# Tuning a nanobody against a GntR-type helix-turn-helix protein

The target is an HTH gntR-type domain-containing protein from Streptomycetaceae. The site is a mostly helical surface with adjoining loops, and the binder is a nanobody (VHH).

Target sequence: MPWSPTLTFMELDRTRPLWRQIAAEIIRRIKDGTYPPGSRVPSTLEIAHEFGVVNATAAKAMRHVREQGWTRGEVGLGTFVADPLPPSPAPPKPSA

Starting nanobody: QVQLQESGGGLVQAGGSLRLSCAASGGVSSIDEMAWFRQAPGKAREFAAGILISTGRTDYEDSVKGRFTISRDNAKNTMYLQMNSLKPEDTAVYYCAANLKGSVYSDDSEDDYDYWGKGTQVTVSS

Co-folded model of the target and the binder:
């Protein structure tokens, strides 16, 4: 990939919630092995920079991915792909 | 060190409009993004709108999208929040926040921002 200003080919649909699209892309990368089980996923800052979004949007996406069981946090070490992967998507969480 | 000062809050009738301002001073060249958060009485502080300084891209919380518009005047280092069609549910203290380039944040804390203003009260009466 060139080190030019465009680092990702994914274009977000700005008429839909951005955090949901980012979360879906992270989950897709986990499912297709781009992020193998037990491996480190990019930080919220790295995700925000990759997708061109503010920190709050990236953090919400990362939280959703973790709440769905695809990742786990390790204090001081970062966020890692769950091992083993969940067998199916968790039911939608109740509104808080 | 960055300092943020909000202004423009006040009392407004439902359906009305307000414009909030957030003036940044100090090390403003280090700011990577600015955001508005709000905290209603007895509620957690929540993200409302944000803007990336380098690209001008904006993000909105779903409940304000289409009613609120964030913008920035780069020459004055001032961010604005135009709030239209205000509802009593918008009653809150509104905070300006900023993140610096290269800062490291918690992976799932939406309000992990480097600098915060003191807040400005917005009250929307029925």
């Amino acid at each position: 990939m060139p080190w030019s200003p465009t680092l990702t080919f994914m274009e977000l649909d700005r008429t839909r919630p951005l955090w949901r699209q980012i979360a879906a892309e992270i989950i897709r990368r986990i499912k297709d092995g781009t992020y193998p089980p037990g491996s480190r996923v990019p930080s919220t800052l790295e995700i925000a920079h990759e997708f061109g979004v503010v920190n709050a949007t990236a953090a919400k996406a990362m939280r959703h991915v973790r709440e769905q069981g695809w990742t786990r946090g390790e204090v001081g070490l970062g966020t890692f792909v769950a091992d083993p992967l969940p067998p199916s998507p968790a039911p939608p969480k109740p509104s808080a | 060190q960055v300092q943020l000062q909000e202004s423009g809050g006040g009392l407004v009738q439902a359906g009305g409009s307000l414009r909030l301002s957030c003036a940044a001073s100090g090390g403003v060249s280090s700011i990577d993004e600015m955001a508005w958060f709000r905290q209603a009485p007895g509620k957690a502080r929540e993200f409302a709108a944000g803007i990336l300084i380098s690209t001008g891209r904006t993000d909105y919380e779903d409940s304000v999208k289409g009613r609120f518009t964030i913008s920035r005047d780069n020459a004055k280092n001032t961010m604005y929040l135009q709030m239209n069609s205000l509802k009593p549910e918008d009653t809150a203290v509104y905070y300006c926040a900023a993140n610096l380039k290269g800062s490291v944040y918690s992976d799932d804390s939406e309000d992990d921002y480097d600098y915060w203003g003191k807040g400005t009260q917005v009250t929307v009466s029925s």

Nothing here is measured: the structures and binding effects are all computational predictions. Numbering runs sequentially along each chain, with no antibody scheme, and residues are the binder's unless marked as the target's. Each design is built on and compared with the best so far, the incumbent.

At the start, Glu33 in CDR1, framework Phe47, Leu52 in CDR2 and Tyr113 in CDR3 gather around the target's Gly52 to Ala56 segment. In CDR3, Asp108 and Glu110 form salt bridges with target Arg66 and Arg63, respectively.

## CDR3 and its neighbours

Introduce E33I/D107Y/E110D/D112H and what you get is a large decline in predicted binding. In the incumbent, Glu33 hydrogen-bonds to the backbone of target Asn55, Asp112 grazes the same residue, and the backbone of Asp107 bonds to target Thr44. Isoleucine cannot make a side-chain hydrogen bond, and a shorter acid at 110 may fit less well. The variant has no reliable pose, however, so these are guesses.

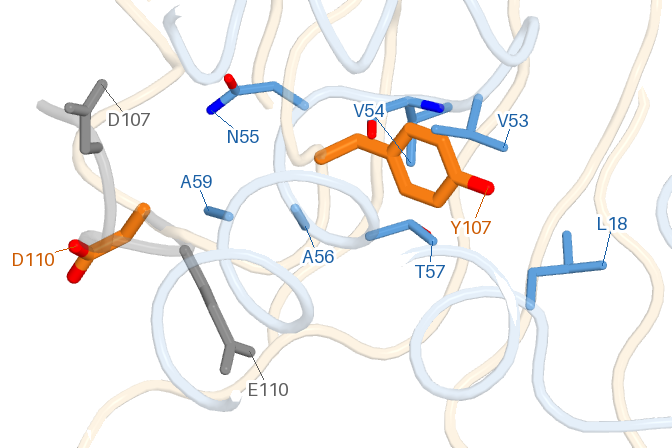
D107Y and E110D, overlaid on the incumbent's pose near target Val54, Asn55 and Ala56, with old side chains gray, new ones orange and target residues blue. Only one of the repeated predictions is pictured each time, with dashes for its possible hydrogen bonds; the text follows the consensus of the predictions, so the two can differ.

In simulations of the complex, the N99Q/E110D variant is predicted to bind less favorably than the incumbent. Asn99 only brushes target Asn55, whereas Glu110 lies against target Ala56, Ala59 and Lys60 besides making its salt bridge. Both mutations keep the functional group and change its reach, which suggests that length matters, though the new contacts cannot be modelled with confidence.

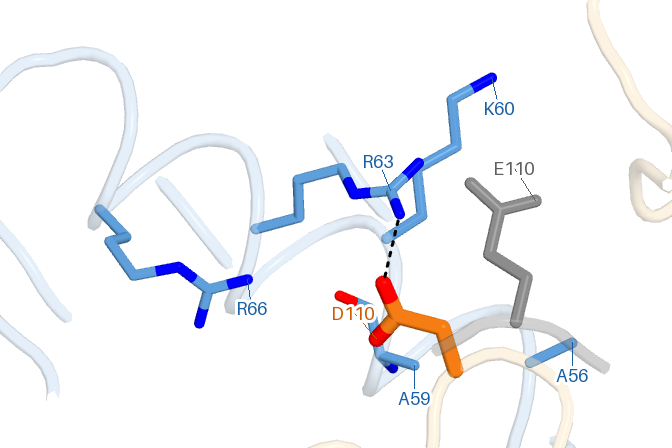
E110D beside target Ala56, Ala59, Lys60 and Arg63.

Binding is evaluated for T58A/D107G, which is predicted to help and becomes the incumbent. Position 58 bonds to target Arg14 and position 107 to target Thr44, both through the binder's backbone, so trimming the side chains preserves those bonds. Arg57 now also rests against target Arg14, and Asp59 against target Val53. Smaller residues may let the loops settle closer, but neither mutation can be credited alone.

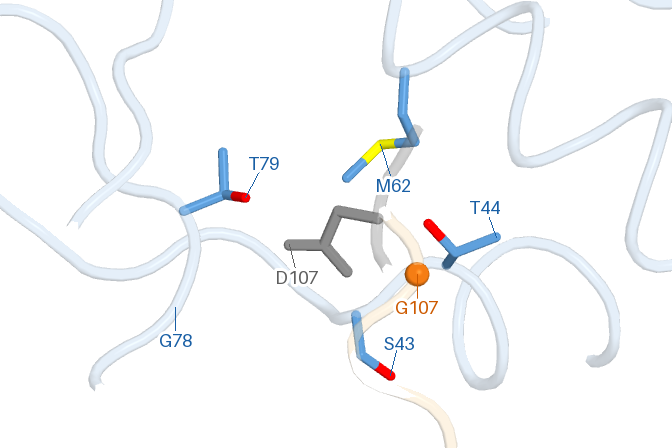
D107G among target Ser43, Thr44, Met62, Gly78 and Thr79.

The binder bearing I51E/L52G/D108Y/Y113F is predicted to engage the target far less tightly than the incumbent does. Ile51 and Asp108 make only glancing contact in this incumbent. Glycine at 52, though, removes the side chain covering target Gly52, Val53 and Val54, and Phe113 lacks the hydroxyl that probably bonds to the backbone of target Ala56. Either loss could matter, but no dependable pose emerges to check.

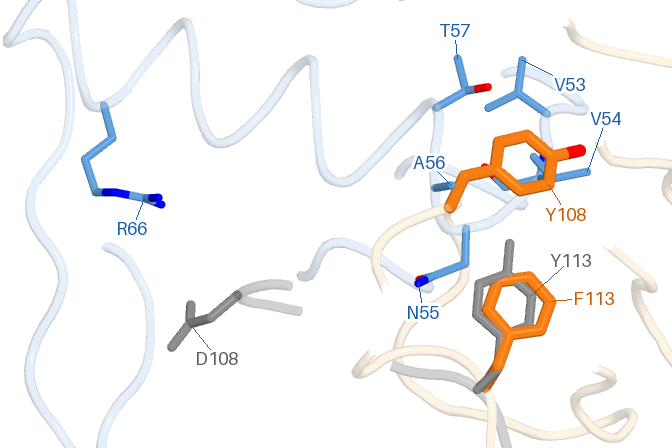
D108Y and Y113F, overlaid on the incumbent's pose with target Asn55, Ala56 and Arg66.

When N99Y/E110H is assessed, its computed binding is far weaker than the incumbent's. Tyr99 gains packing against target Leu45 and Asn55, but His110 holds no lasting contact, giving up glutamate's packing and its salt bridge to target Arg63. Arg57 also loses its packing on target Arg14. A mostly neutral histidine is probably a poor substitute for an acid beside this basic patch, although the bulk at 99 may contribute.

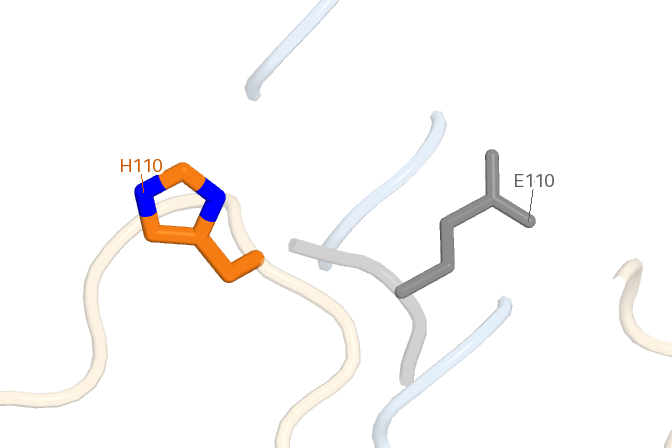
E110H, with the old binder overlaid on the new pose.

Introduce V104Y/E110D and predicted binding declines. Tyr104 reaches target Ser43, where valine had no steady partner, and Asp108 picks up contacts with target Met62 and Arg63. Asp110 keeps the salt bridge and its contact with target Ala56 but no longer lies against target Lys60. Glutamate's extra methylene may therefore be useful as packing, and new contacts evidently do not guarantee a better prediction.

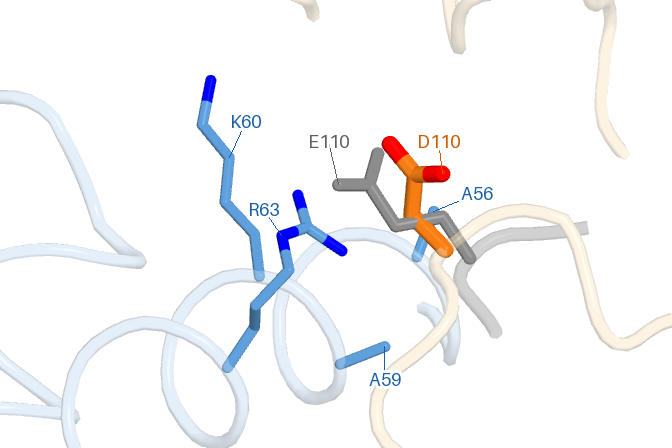
E110D with target Ala56, Ala59, Lys60 and Arg63.

## CDR2 and the acidic side of CDR3

In simulations, the R57S variant is predicted to bind more favorably than the incumbent, and it is carried forward. Arg57 presses against target Arg14, putting like charges together, while serine only skims target Arg14 and Gly52. Relief of that repulsion is the likely benefit of this single mutation. CDR3 adjusts too, with Tyr105 settling against target Leu45 and Asn55, and Asp108 against target Met62.

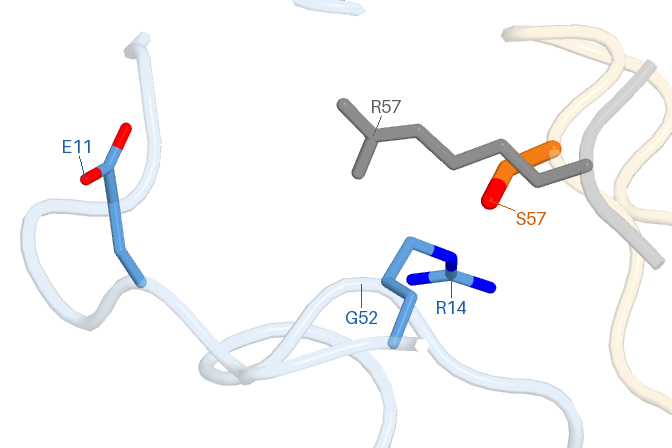
R57S near target Glu11, Arg14 and Gly52.

Binding is evaluated for L52T/D108N, which is predicted to hurt badly. Threonine offers less hydrophobic surface to target Val53 and Val54 than leucine does, and asparagine lacks the charge for Asp108's salt bridge to target Arg66. Both are plausible costs, but the variant cannot be placed reliably.

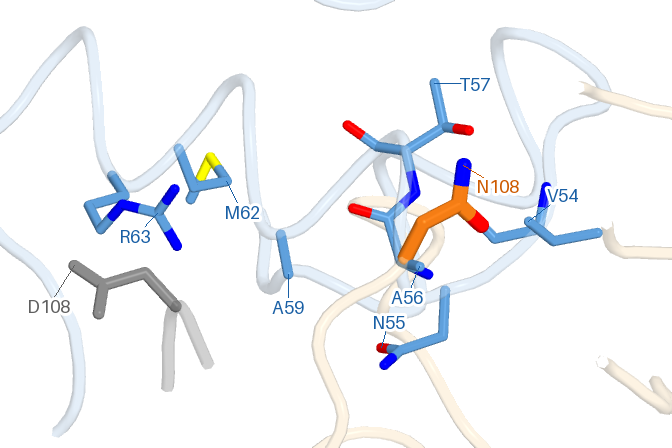
D108N, overlaid on the incumbent's pose near target Ala59, Met62 and Arg63.

The binder bearing E33T/L52I/S109P/E110P is expected to engage the target much less tightly than the incumbent. Beta-branched residues replace Glu33 and Leu52, which both sit against target Val54. Ser109 makes little contact, but consecutive prolines constrain CDR3 and remove the acid paired with target Arg63. Loop distortion is a reasonable suspicion, with no trustworthy pose to confirm it.

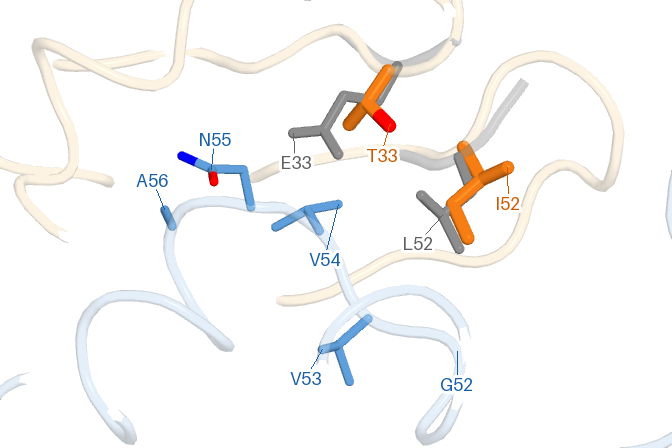
L52I and E33T, overlaid on the incumbent's pose along target Gly52 to Ala56.

Assessed against the target, L52M/D59F/D108Q/E110L is predicted to bind far less strongly than the incumbent. Asp59 has been pairing with target Arg14 and hydrogen-bonding to target Thr57 and the backbone of target Val54, which a phenyl ring cannot do. The acids facing target Arg63 and Arg66 disappear as well, and Leu52 becomes a more flexible methionine. Lost charge complementarity is a likely cause, though the new pose is uncertain.

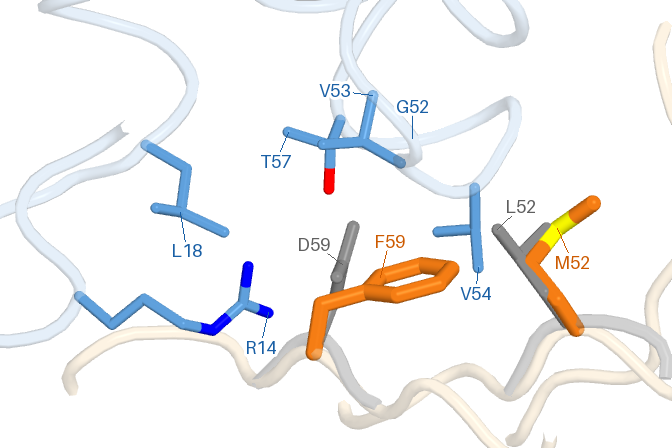
D59F and L52M, overlaid on the incumbent's pose with target Arg14, Val53, Val54 and Thr57.

Introduce G50L/Y105I/D108V/E110D and you get a steep drop in predicted binding. Leucine adds bulk where Gly50 just meets target Val54, and isoleucine removes the ring lying against target Thr44, Leu45 and Asn55. Val108 cannot pair with target Arg66, and the acid at 110 is shortened. Without a credible pose, the blame cannot be divided.

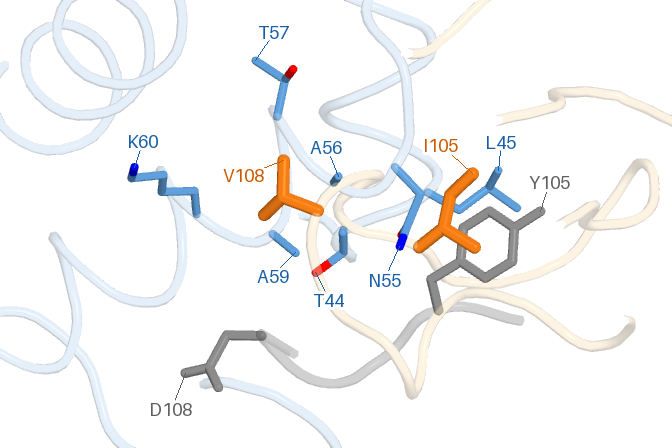
Y105I and D108V, overlaid on the incumbent's pose near target Thr44, Leu45, Asn55 and Ala59.

## CDR1 and CDR3 around target Asn55

In simulations, D32W/E33D/G102D/S106T is predicted to bind more favorably than the incumbent, and all four mutations are kept. Where Asp32 hardly reaches target His49, Trp32 lies against target Ala48 and His49 and hydrogen-bonds to the backbone of target Val53. An indole suits that job, combining a broad face with an NH donor. Asp33 keeps its bond to the backbone of target Asn55 but stops packing on that residue, while Asn99 and Tyr113 gain hydrogen bonds to it.

Asp102 and Thr106 make only light contact, near target Leu45 and Thr79 respectively. Asp59 loses its salt bridge to target Arg14, its packing on target Val53 and its bond to target Val54. The contacts point toward CDR1 as the source of the gain, but this design does not isolate it.

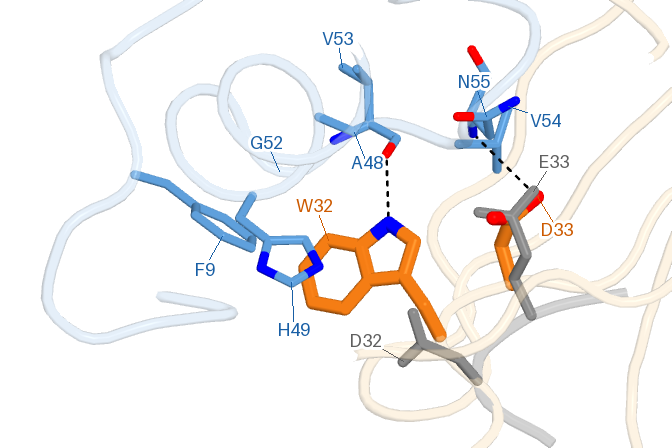
E33D and D32W with target Ala48, His49, Val53, Val54 and Asn55.

Binding is evaluated for the reversion D33E, which is predicted to hurt greatly. Glu33 keeps the backbone bond and packs against target Asn55 again, but Asn99 loses its hydrogen bond there. Trp32 also loses its contact with target Ala48 and its bond to target Val53. Aspartate thus matters in this background, probably because the shorter side chain leaves its neighbours room.

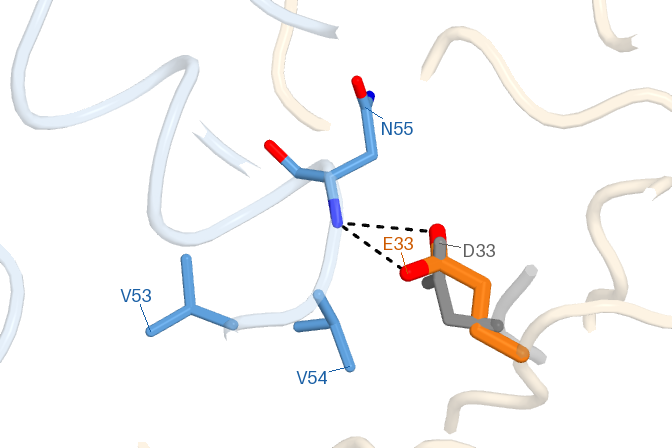
D33E beside target Val53, Val54 and Asn55.

The binder bearing D102G/E110D is modelled as engaging the target less tightly than the incumbent. Position 102 grazes target Leu45 either way. Asp110 still pairs with target Arg63 but lifts off target Ala56 and Lys60, and Tyr113 loses its bond to the backbone of target Asn55. This again suggests that Glu110 supplies shape as well as charge, although D102G may share the cost.

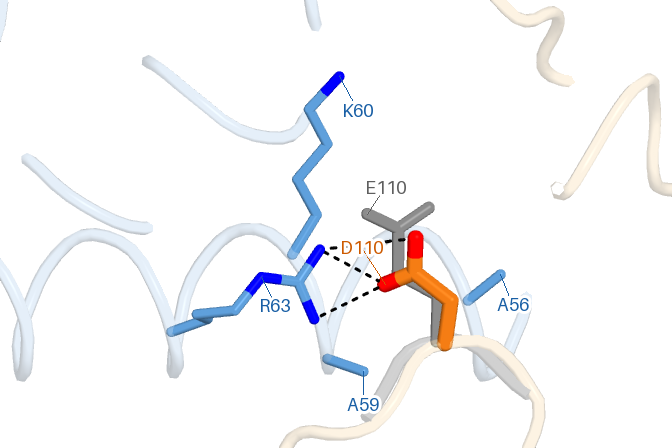
E110D alongside target Ala56, Ala59, Lys60 and Arg63.

When L100G is assessed, it is predicted to bind about as strongly as the incumbent, which stays in place. Leucine and glycine both merely brush target Leu45, so this side chain seems to contribute little. Tyr113's bond to the backbone of target Asn55 is lost here too, without evident cost.

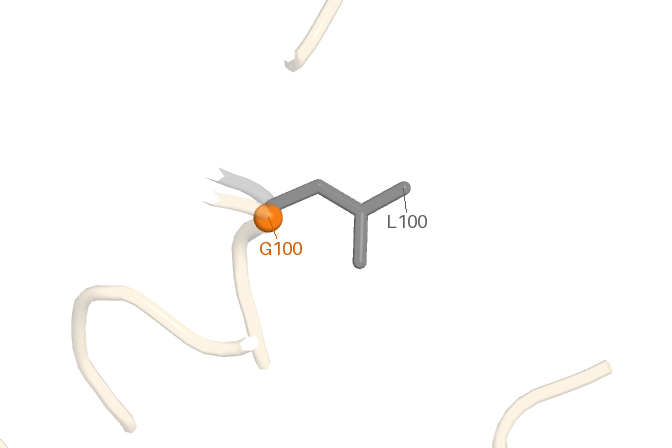
L100G in the binder's CDR3.

## The central patch and its rim

Introduce G50L/S57D/A58P/S109G and predicted binding falls sharply. In the incumbent, Ser57 hydrogen-bonds to target Arg14, while the other three positions make only marginal contact. An acid near that arginine looks reasonable, but it arrives with added bulk at 50, a rigid proline next door and a looser CDR3. No reliable pose results, so the effect of Asp57 itself remains unknown.

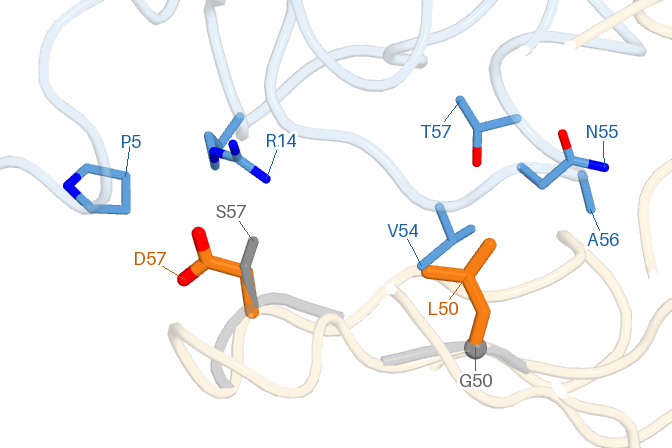
G50L and S57D, overlaid on the incumbent's pose near target Arg14, Val54 and Thr57.

In simulations, L52Y/D112N is predicted to bind less favorably than the incumbent. Asn112 preserves the backbone hydrogen bond to target Asn55. Tyr52 gains a bond to target His49 but gives up leucine's packing on target Val54. Trp32 finds new packing on target Leu45 and Val54 yet loses its bond to target Val53, and Asn99 lets go of target Asn55. The larger ring may be disturbing a well-fitted cluster.

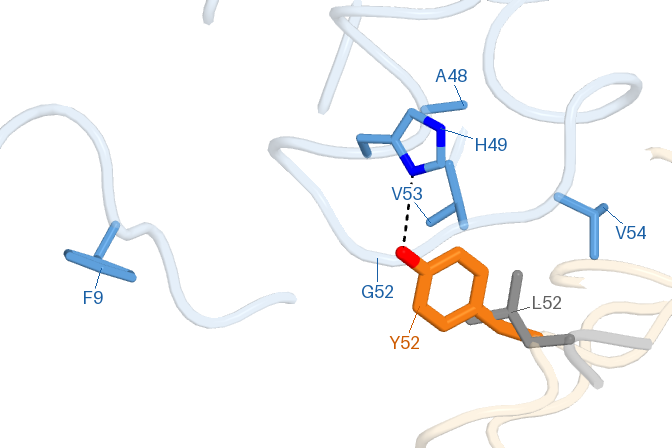
L52Y with target His49, Gly52, Val53 and Val54.

Binding is evaluated for D33N/K101D/T106Q/Y113S, which is predicted to hurt severely. The pose shifts, and Ser113 keeps none of tyrosine's packing or hydrogen bonds at target Asn55 and Ala56. Asn33 still bonds to target Asn55, though no longer to its backbone, and Asn99 loses its bond there. Trp32's bond and Leu52's packing at target Val53 also go. Positions 101 and 106 are peripheral before and after, making 113 and 33 the likelier causes.

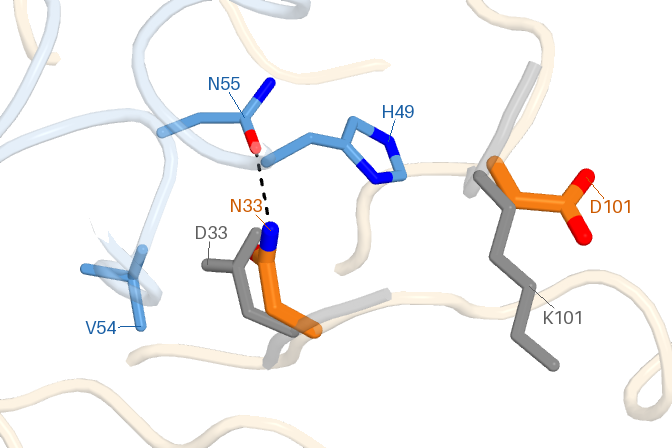
D33N and K101D near target His49, Val54 and Asn55.

## The interface as a whole

The best design carries D32W/E33D/R57S/T58A/G102D/S106T/D107G. It is predicted to bind far better than the starting nanobody, and its interface is modelled with confidence.

Final sequence: QVQLQESGGGLVQAGGSLRLSCAASGGVSSIWDMAWFRQAPGKAREFAAGILISTGSADYEDSVKGRFTISRDNAKNTMYLQMNSLKPEDTAVYYCAANLKDSVYTGDSEDDYDYWGKGTQVTVSS

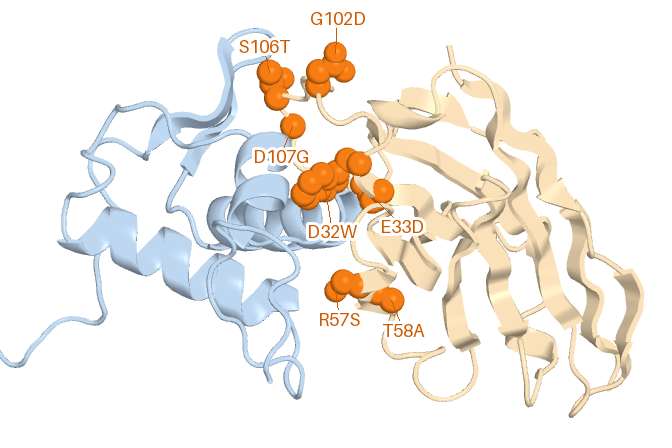
The final complex, with the target pale blue, the binder pale orange and side chains that differ from the start as orange spheres.

The predictions favor a close fit around target Gly52 to Ala56. Trp32, Phe47, Leu52 and Tyr113 supply aromatic or aliphatic packing, while Trp32, Asp33, Asn99, Tyr113 and the backbone of Asp112 supply hydrogen bonds. The clearest preference here is for aspartate over glutamate at 33, with Trp32 alongside.

Around that centre, they favor acids facing the target's basic helix: Glu61 for target Lys60, Asp108 for target Arg66 and the longer Glu110 for target Arg63. Near target Arg14, a small neutral serine at 57 is preferred to arginine, and nearby Asp59 bonds to target Thr57. Small residues suffice at 58 and 107, and position 100 tolerates glycine.

The predictions argue against a positive charge at 57, lengthening Asp33, replacing Leu52, shrinking Tyr113, adding bulk at 50, neutralizing the interface acids or shortening Glu110. Only the first two warnings rest on single mutations, so treat the others as inferences from combined changes.